# Fitting a nanobody to a mostly nonpolar site on a DUF4936 protein

A surface made largely of alanine, leucine and proline offers few side chains for hydrogen bonds or charge pairs, so a binder must recognize it mainly by shape. That is the problem at this site on a DUF4936 domain-containing protein from Burkholderiales. All structures and binding outcomes here are predictions from modelled interfaces, not measurements.

Target: MARRLYVYYRVPQALLAATVAAVRQVQTALAAAHPGLQTELLRRPELRDGEVTLMETYAGPLSEAVFAAITQATSALPQPRHSEWFQPLE

Starting nanobody: QVQLQESGGGLVQAGGSLRLSCAASGNTSSILVIGWYRQAPGKEREFVAAIFRNGEIGYADSVKGRFTISRDNAKNTVYLQMNSLKPEDTAVYYCASNFRRYWGQGTQVTVSS

Here is the predicted structure of the unmutated complex.
Amino acid sequence: MARRLYVYYRVPQALLAATVAAVRQVQTALAAAHPGLQTELLRRPELRDGEVTLMETYAGPLSEAVFAAITQATSALPQPRHSEWFQPLE
Amino acid sequence: QVQLQESGGGLVQAGGSLRLSCAASGNTSSILVIGWYRQAPGKEREFVAAIFRNGEIGYADSVKGRFTISRDNAKNTVYLQMNSLKPEDTAVYYCASNFRRYWGQGTQVTVSS
Repeated sequence: MARRLYVYYRVPQALLAATVAAVRQVQTALAAAHPGLQTELLRRPELRDGEVTLMETYAGPLSEAVFAAITQATSALPQPRHSEWFQPLE
Repeated sequence: QVQLQESGGGLVQAGGSLRLSCAASGNTSSILVIGWYRQAPGKEREFVAAIFRNGEIGYADSVKGRFTISRDNAKNTVYLQMNSLKPEDTAVYYCASNFRRYWGQGTQVTVSS
């Protein structure tokens, strides 16, 4: 039931604030449209070659329809997007 | 889908100026951010400047104070005004939309000493 999707990418430091605002706007809209979907936005503390690694997190009932909605809503966000799926241990 | 076309590159002496243009067509309403990257021979493409739909702008440290990005929404065109050019600015300049998702063909800028 409560699967977790982690999506990460690097963003030039100069674009960080505006990118964070854009991601948060997308995540807020997704959470409002899909009850039970939880979202976070995280970053690595260190820079890498003047870039910041951001991580979008999605948790909850990640049906195929919800995953498709996430994919569509985030299509303009940074590339390449690296995705990893996890589930809680029983 | 988005198509991008750069123009305005060329040869200029150090200290000079150039203005690059990037005309966007296709599904331009899907563009969140559009800007410029550059690639010097033997190096990776590096970020130069970008402008978001909401008007926020970012510049690489190496071009701050010398380059200015701007947008004409009626023409779906983004401009890069490059002043006080240095030989180190010599590169192929690429317009890119939505970070690195869509690219133009590139335009050569050569700054001679």

Numbering is sequential along each chain, without an antibody scheme. The target presents helical residues Ala14, Leu15, Ala18, Thr19 and Ala22, strand residues Val11 and Pro12, and a loop from Ser75 to Gln79. Each round alters the parent, meaning the best nanobody so far, and is compared with it.

## Round 1: Gly58→Asp

What happens when Gly58 in CDR2 becomes aspartate?

Result: The variant is a far poorer predicted binder, and the parent stays. Gly58 grazes target Ala14 and Leu15, whereas the aspartate variant cannot be placed reliably. A carboxylate may be both too large and too polar for this spot.

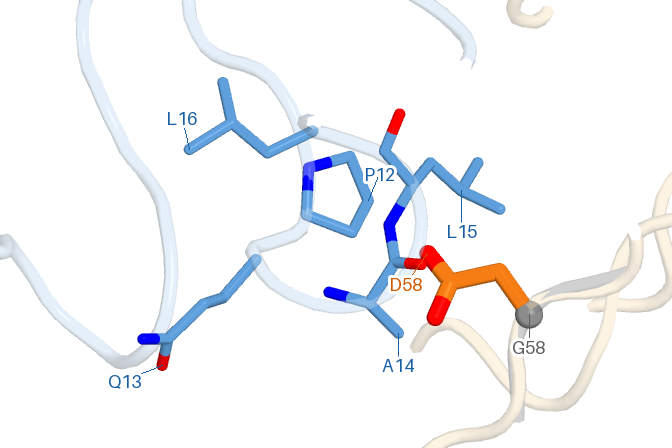
Gly58→Asp overlaid on the parent's pose near target Ala14 and Leu15, with the old side chain gray, the new one orange and target residues blue. These views use one predicted model apiece and draw its polar contacts as dashes; the description keeps to bonds found in a majority of the models.

## Round 2: Leu32→Ile and Ala50→Met

How does isoleucine at 32 in CDR1 fare alongside methionine at 50 in CDR2?

Result: The pair underperforms badly in silico and is dropped. In the parent, Leu32 rests on target Ala22 and Ala76, and Ala50 on target Leu15. No dependable complex emerges for the variant. Altered branching at 32 or extra bulk at 50 could be responsible.

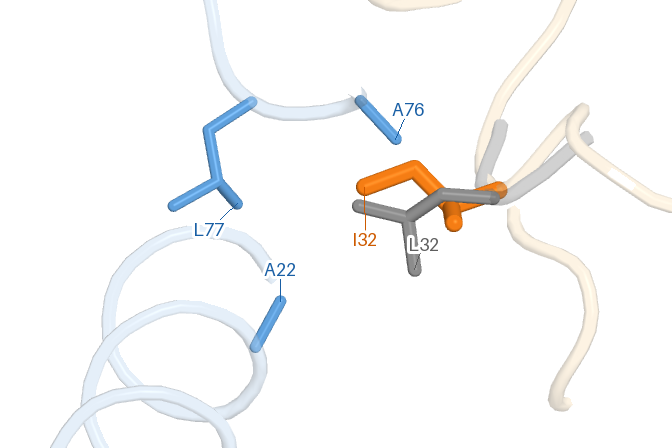
Leu32→Ile beside target Ala22, Ala76 and Leu77.

## Round 3: Leu32→Met and Arg101→Thr

What about methionine at 32, with threonine replacing Arg101 in CDR3?

Result: This is a poorer predicted binder, so the parent remains. Arg101 hydrogen-bonds to the backbone of target Ser75 and lies against target Gln79. Threonine may be too short to do the same, and methionine may fit less neatly than leucine. The variant's placement is uncertain, and the two effects cannot be separated.

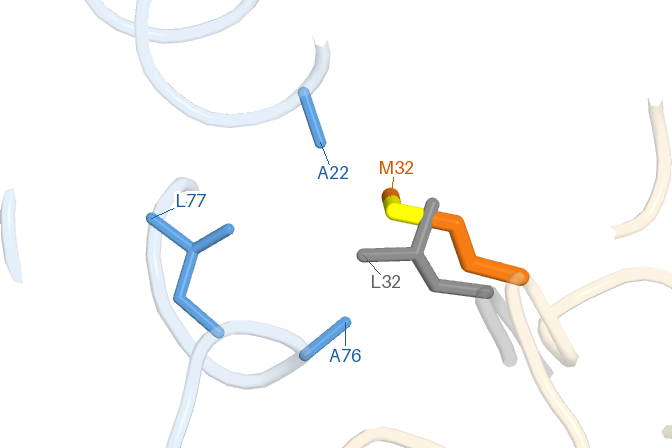
Leu32→Met beside target Ala22, Ala76 and Leu77.

## Round 4: Leu32→Gly

What follows from removing the side chain at 32?

Result: The variant underperforms in silico and is set aside. Glycine loses target Ala22 and only brushes Ala76. CDR3 contacts also change: binder Asn98 leaves target Ala76, while binder Phe99 trades target Thr19 and Leu77 for Val11 and Pro12. Leucine may therefore help seat the neighboring loop.

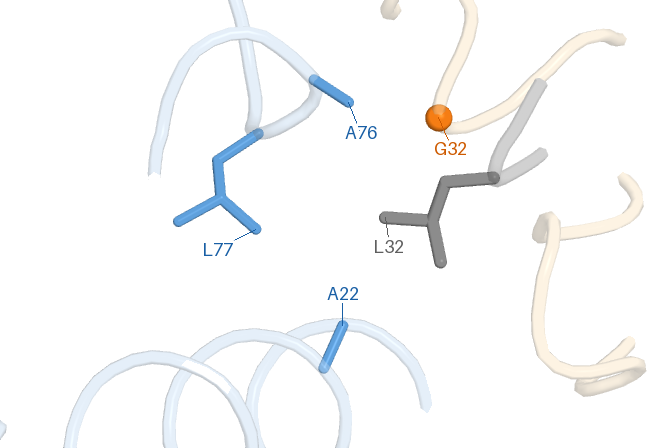
Leu32→Gly with target Ala22, Ala76 and Leu77.

## Round 5: Tyr59→Arg

Does arginine in place of Tyr59 in CDR2 make a difference?

Result: Predicted binding is essentially unchanged, and tyrosine stays. Both residues make only glancing contact with target Ala14, so the new charge probably has little to act on.

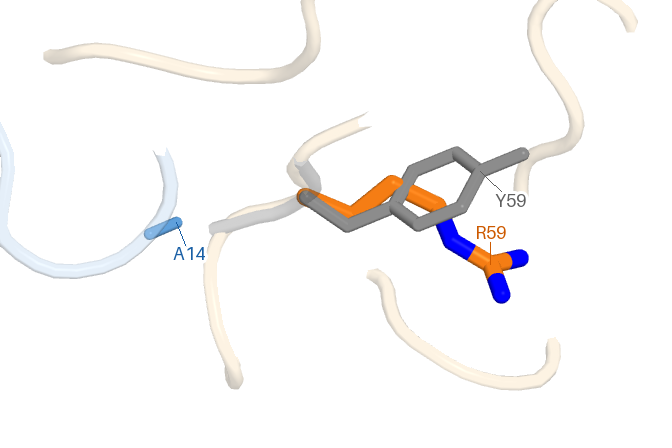
Tyr59→Arg near target Ala14.

## Round 6: Tyr59→Thr

How does the smaller threonine do at 59?

Result: It is level with the parent in silico and is not adopted. Threonine skims target Ala14 just as tyrosine does. With aromatic, charged and small polar residues faring alike, this position appears peripheral.

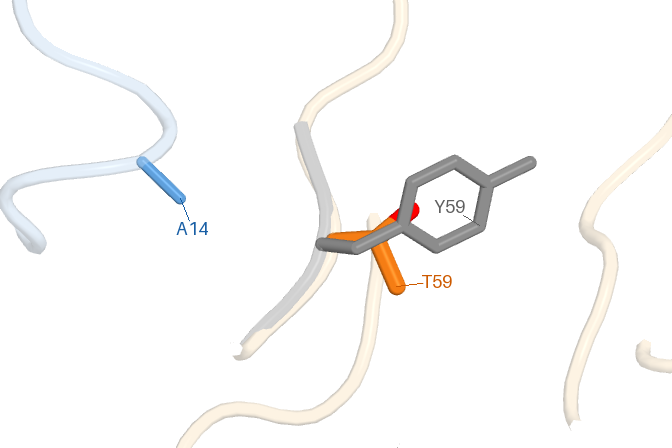
Tyr59→Thr near target Ala14.

## Round 7: Gly58→Leu

What does a nonpolar side chain, leucine, do at 58?

Result: It makes a much poorer predicted binder, and glycine is retained. Glycine's light touch on target Ala14 and Leu15 gives way to an uncertain binding arrangement. Since aspartate also fares badly, the likelier issue is lack of room, or a backbone shape that needs glycine.

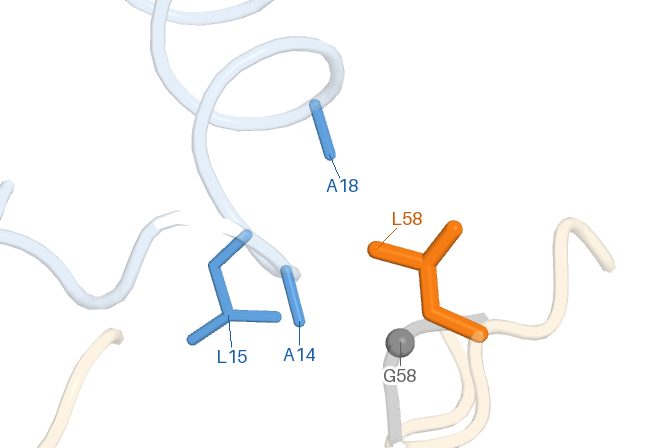
Leucine replacing Gly58, with target Ala14, Leu15 and Ala18.

## Round 8: Phe99→Leu

What happens when Phe99 in CDR3 exchanges its ring for leucine?

Result: The variant performs about as well in silico, and the parent stays. Phenylalanine spans target Leu15, Thr19, Leu77 and Pro78. Leucine keeps Pro78 and picks up Val11, suggesting that this nonpolar patch can be occupied in more than one way.

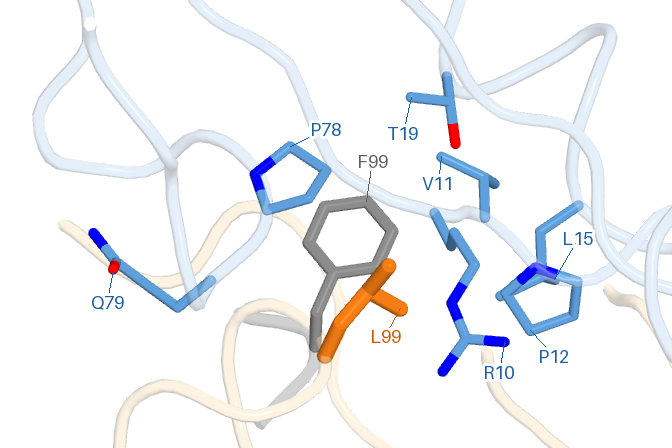
Phe99→Leu among target Val11, Leu15, Thr19 and Pro78.

## Round 9: Leu32→Val

How does shortening Leu32 to valine play out?

Result: A poorer predicted binder emerges, so leucine is kept. Valine holds target Ala76 but no longer reaches Ala22. Binder Arg100 gains a hydrogen bond to the backbone of target Arg10, which apparently does not make up for the lost link between helix and loop.

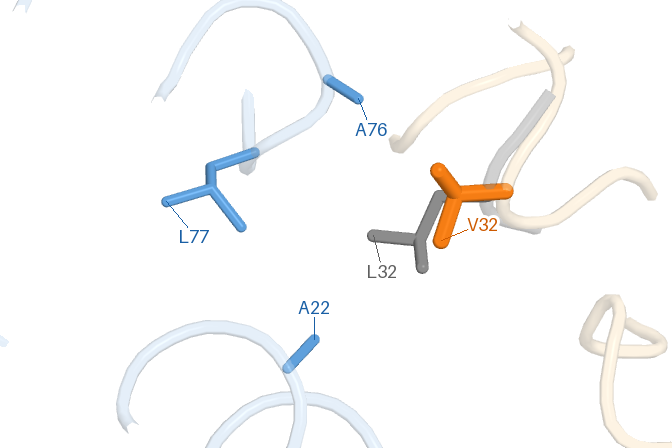
Leu32→Val beside target Ala22, Ala76 and Leu77.

## Round 10: Arg100→Lys

What comes of exchanging Arg100 in CDR3 for lysine?

Result: The variant outperforms the parent in silico and takes its place. Lysine has a compact amine where arginine has a broad guanidinium group, but both form a salt bridge with target Glu51. The contacts do not explain the gain.

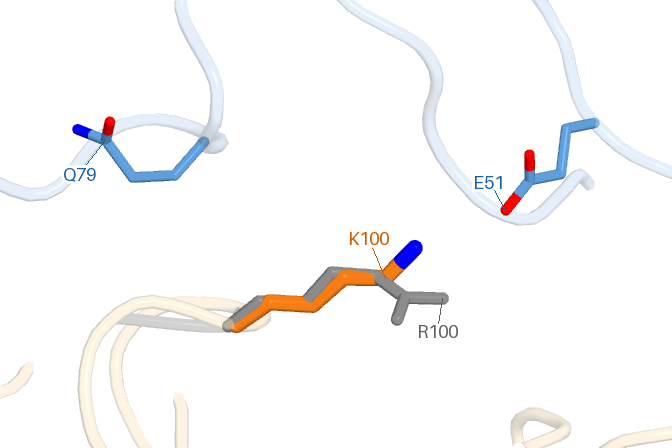
Arg100→Lys with target Glu51 and Gln79.

## Round 11: Ala50→Tyr

What is the effect of tyrosine at 50 in CDR2?

Result: The design underperforms by a wide margin in silico, and alanine stays. Alanine's methyl group already meets target Leu15, so a ring probably crowds it, though the variant yields no trustworthy complex. This makes Met50 a plausible contributor in round 2, without proving it.

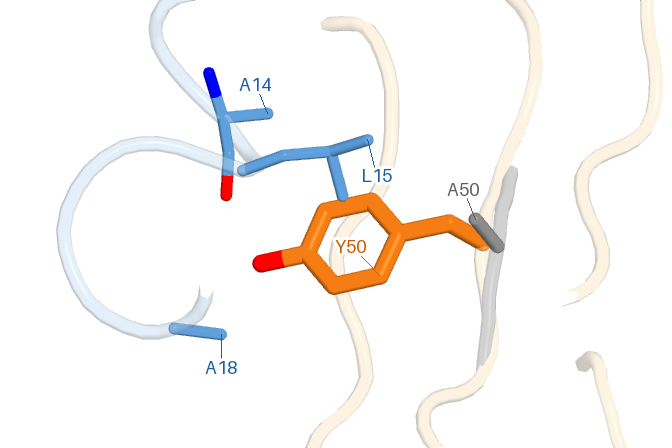
Ala50→Tyr overlaid on the parent's pose near target Ala14, Leu15 and Ala18.

## Round 12: Phe99→Ile

How does isoleucine compare with phenylalanine at 99?

Result: It is a comparable predicted binder and is not carried forward. Isoleucine retains target Pro78 but exchanges Leu15, Thr19 and Leu77 for Val11 and Pro12. Binder Phe47 gains contact with target Ala14, while binder Lys100 comes near the like-charged target Arg10. These gains and costs may cancel.

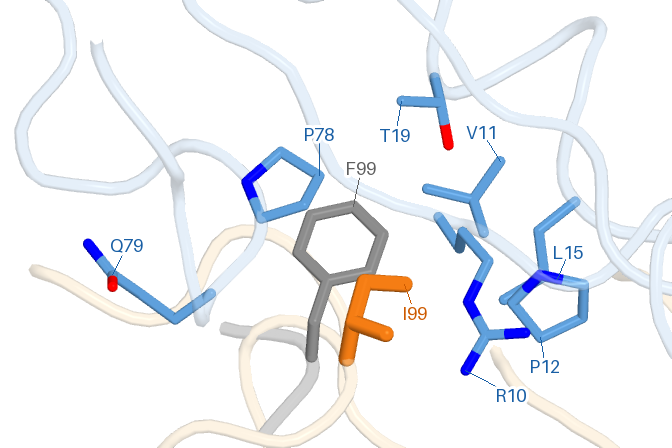
Phe99→Ile among target Arg10, Val11, Pro12, Leu15 and Pro78.

## Round 13: Phe99→Thr and Arg101→Asp

What do threonine at 99 and aspartate at 101 do together in CDR3?

Result: They give a far poorer predicted binder, which is discarded. Its position on the target is unresolved. Threonine offers less nonpolar surface for target Leu15 and Pro78, and aspartate cannot donate arginine's hydrogen bond to the target's Ser75 backbone. Either loss could matter.

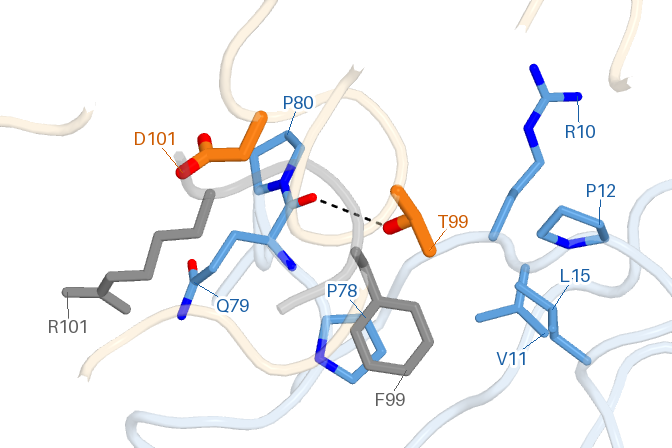
Phe99→Thr and Arg101→Asp near target Leu15, Pro78 and Gln79.

## Round 14: Leu32→Arg

How does a long, charged arginine fare at 32?

Result: It underperforms heavily in silico, leaving the parent in place. Arginine keeps target Ala76 but loses Ala22, and binder Lys100 loses its salt bridge to target Glu51. Glycine and valine also give up Ala22, so the steeper fall here may reflect placing a charge beside nonpolar surface.

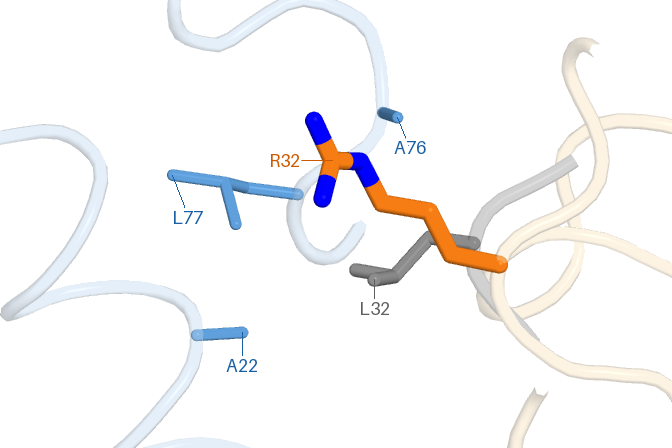
Leu32→Arg beside target Ala22, Ala76 and Leu77.

## Round 15: Asn98→Phe

What happens when Asn98 in CDR3 becomes phenylalanine?

Result: The variant is a much poorer predicted binder and is dropped. Asparagine sits against target Ala76, but with phenylalanine no convincing complex is found. The ring may not fit, or may reshape CDR3.

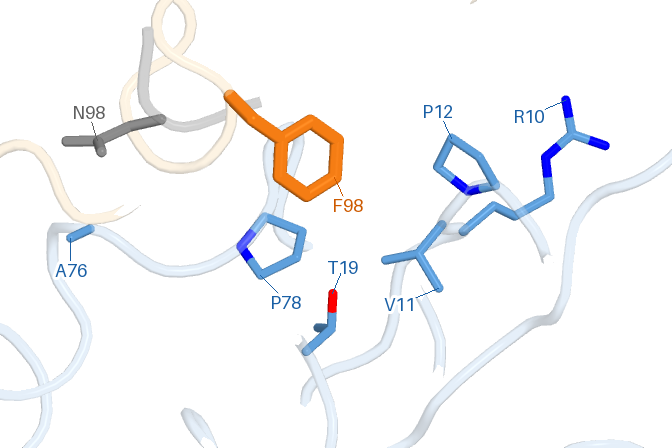
Asn98→Phe overlaid on the parent's pose near target Thr19, Ala76 and Pro78.

## Round 16: Glu56→Ala

What does trimming Glu56 in CDR2 to alanine do?

Result: This better predicted binder becomes the parent. Glutamate lies against target Ala18, which alanine only grazes. Removing a carboxylate from beside a methyl group may spare the cost of stripping away its water. The salt bridge from binder Lys100 to target Glu51 disappears too, so it seems dispensable.

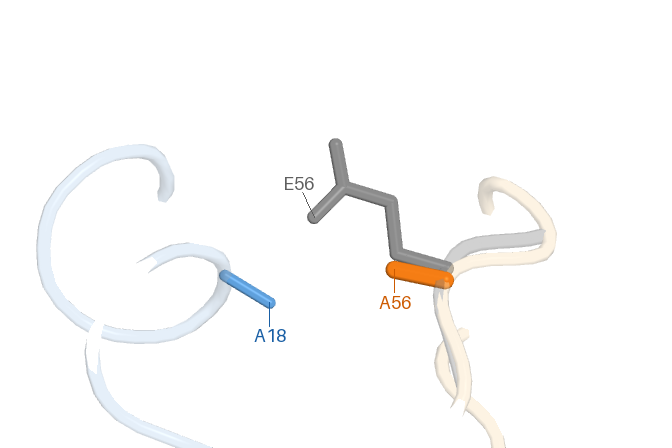
Glu56→Ala near target Ala18.

## Round 17: Ile34→Thr and Phe99→Tyr

How does threonine at 34 in CDR1 fare with tyrosine at 99 in CDR3?

Result: The pair outperforms the parent in silico and is kept. Tyrosine preserves phenylalanine's contacts with target Leu15, Thr19, Leu77 and Pro78 and adds a hydrogen bond to Thr19, while binder Phe52 loses contact with that threonine. Neither residue at 34 touches the target consistently. The hydrogen bond is a plausible cause, but neither substitution is tested alone.

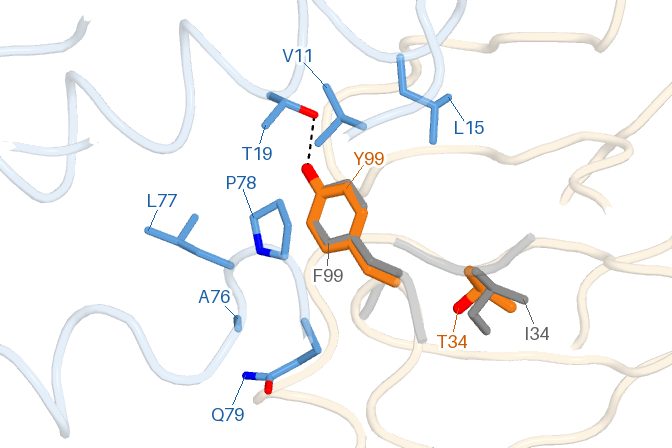
Phe99→Tyr and Ile34→Thr with target Leu15, Thr19, Leu77 and Pro78.

## The resulting design

The best design carries Ile34→Thr, Glu56→Ala, Phe99→Tyr and Arg100→Lys. It is a far better predicted binder than the starting nanobody, and its interface is modelled with confidence.

Best nanobody: QVQLQESGGGLVQAGGSLRLSCAASGNTSSILVTGWYRQAPGKEREFVAAIFRNGAIGYADSVKGRFTISRDNAKNTVYLQMNSLKPEDTAVYYCASNYKRYWGQGTQVTVSS

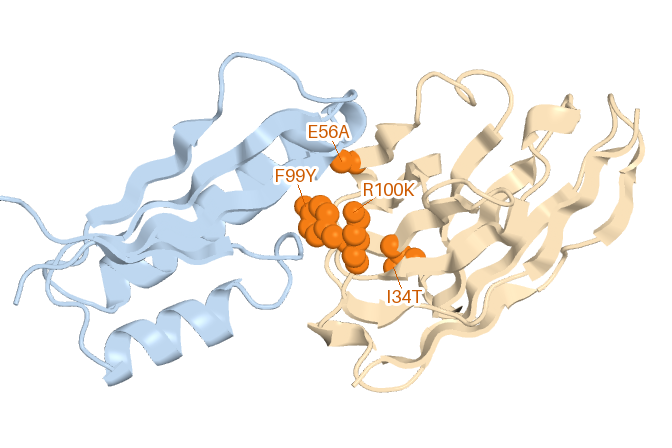
The whole complex, with the target pale blue, the nanobody pale orange and side chains that differ from the start as orange spheres.

## What this target wants from a binder

The predictions favor closely sized nonpolar side chains that join the target's helix to its loop. Binder Leu32 spans target Ala22 and Ala76, and shorter or charged replacements do worse. Binder position 99 suits a sizable hydrophobic group, with tyrosine covering target Leu15, Thr19, Leu77 and Pro78 while hydrogen-bonding to Thr19.

Around target Leu15, the models favor keeping binder Ala50 and Gly58 small, beside the rings of binder Phe47 and Phe52, which are never varied. Along the target loop, binder Asn98 meets Ala76 and binder Arg101 bonds to the Ser75 backbone, although Arg101 is only replaced alongside other substitutions. On the binder, alanine is preferred to glutamate at 56 and lysine to arginine at 100, while 59 is tolerant.

The predictions argue against added bulk at binder positions 50, 58 and 98, and against the charges tried at 32, 56 and 58, where the target offers little but nonpolar surface.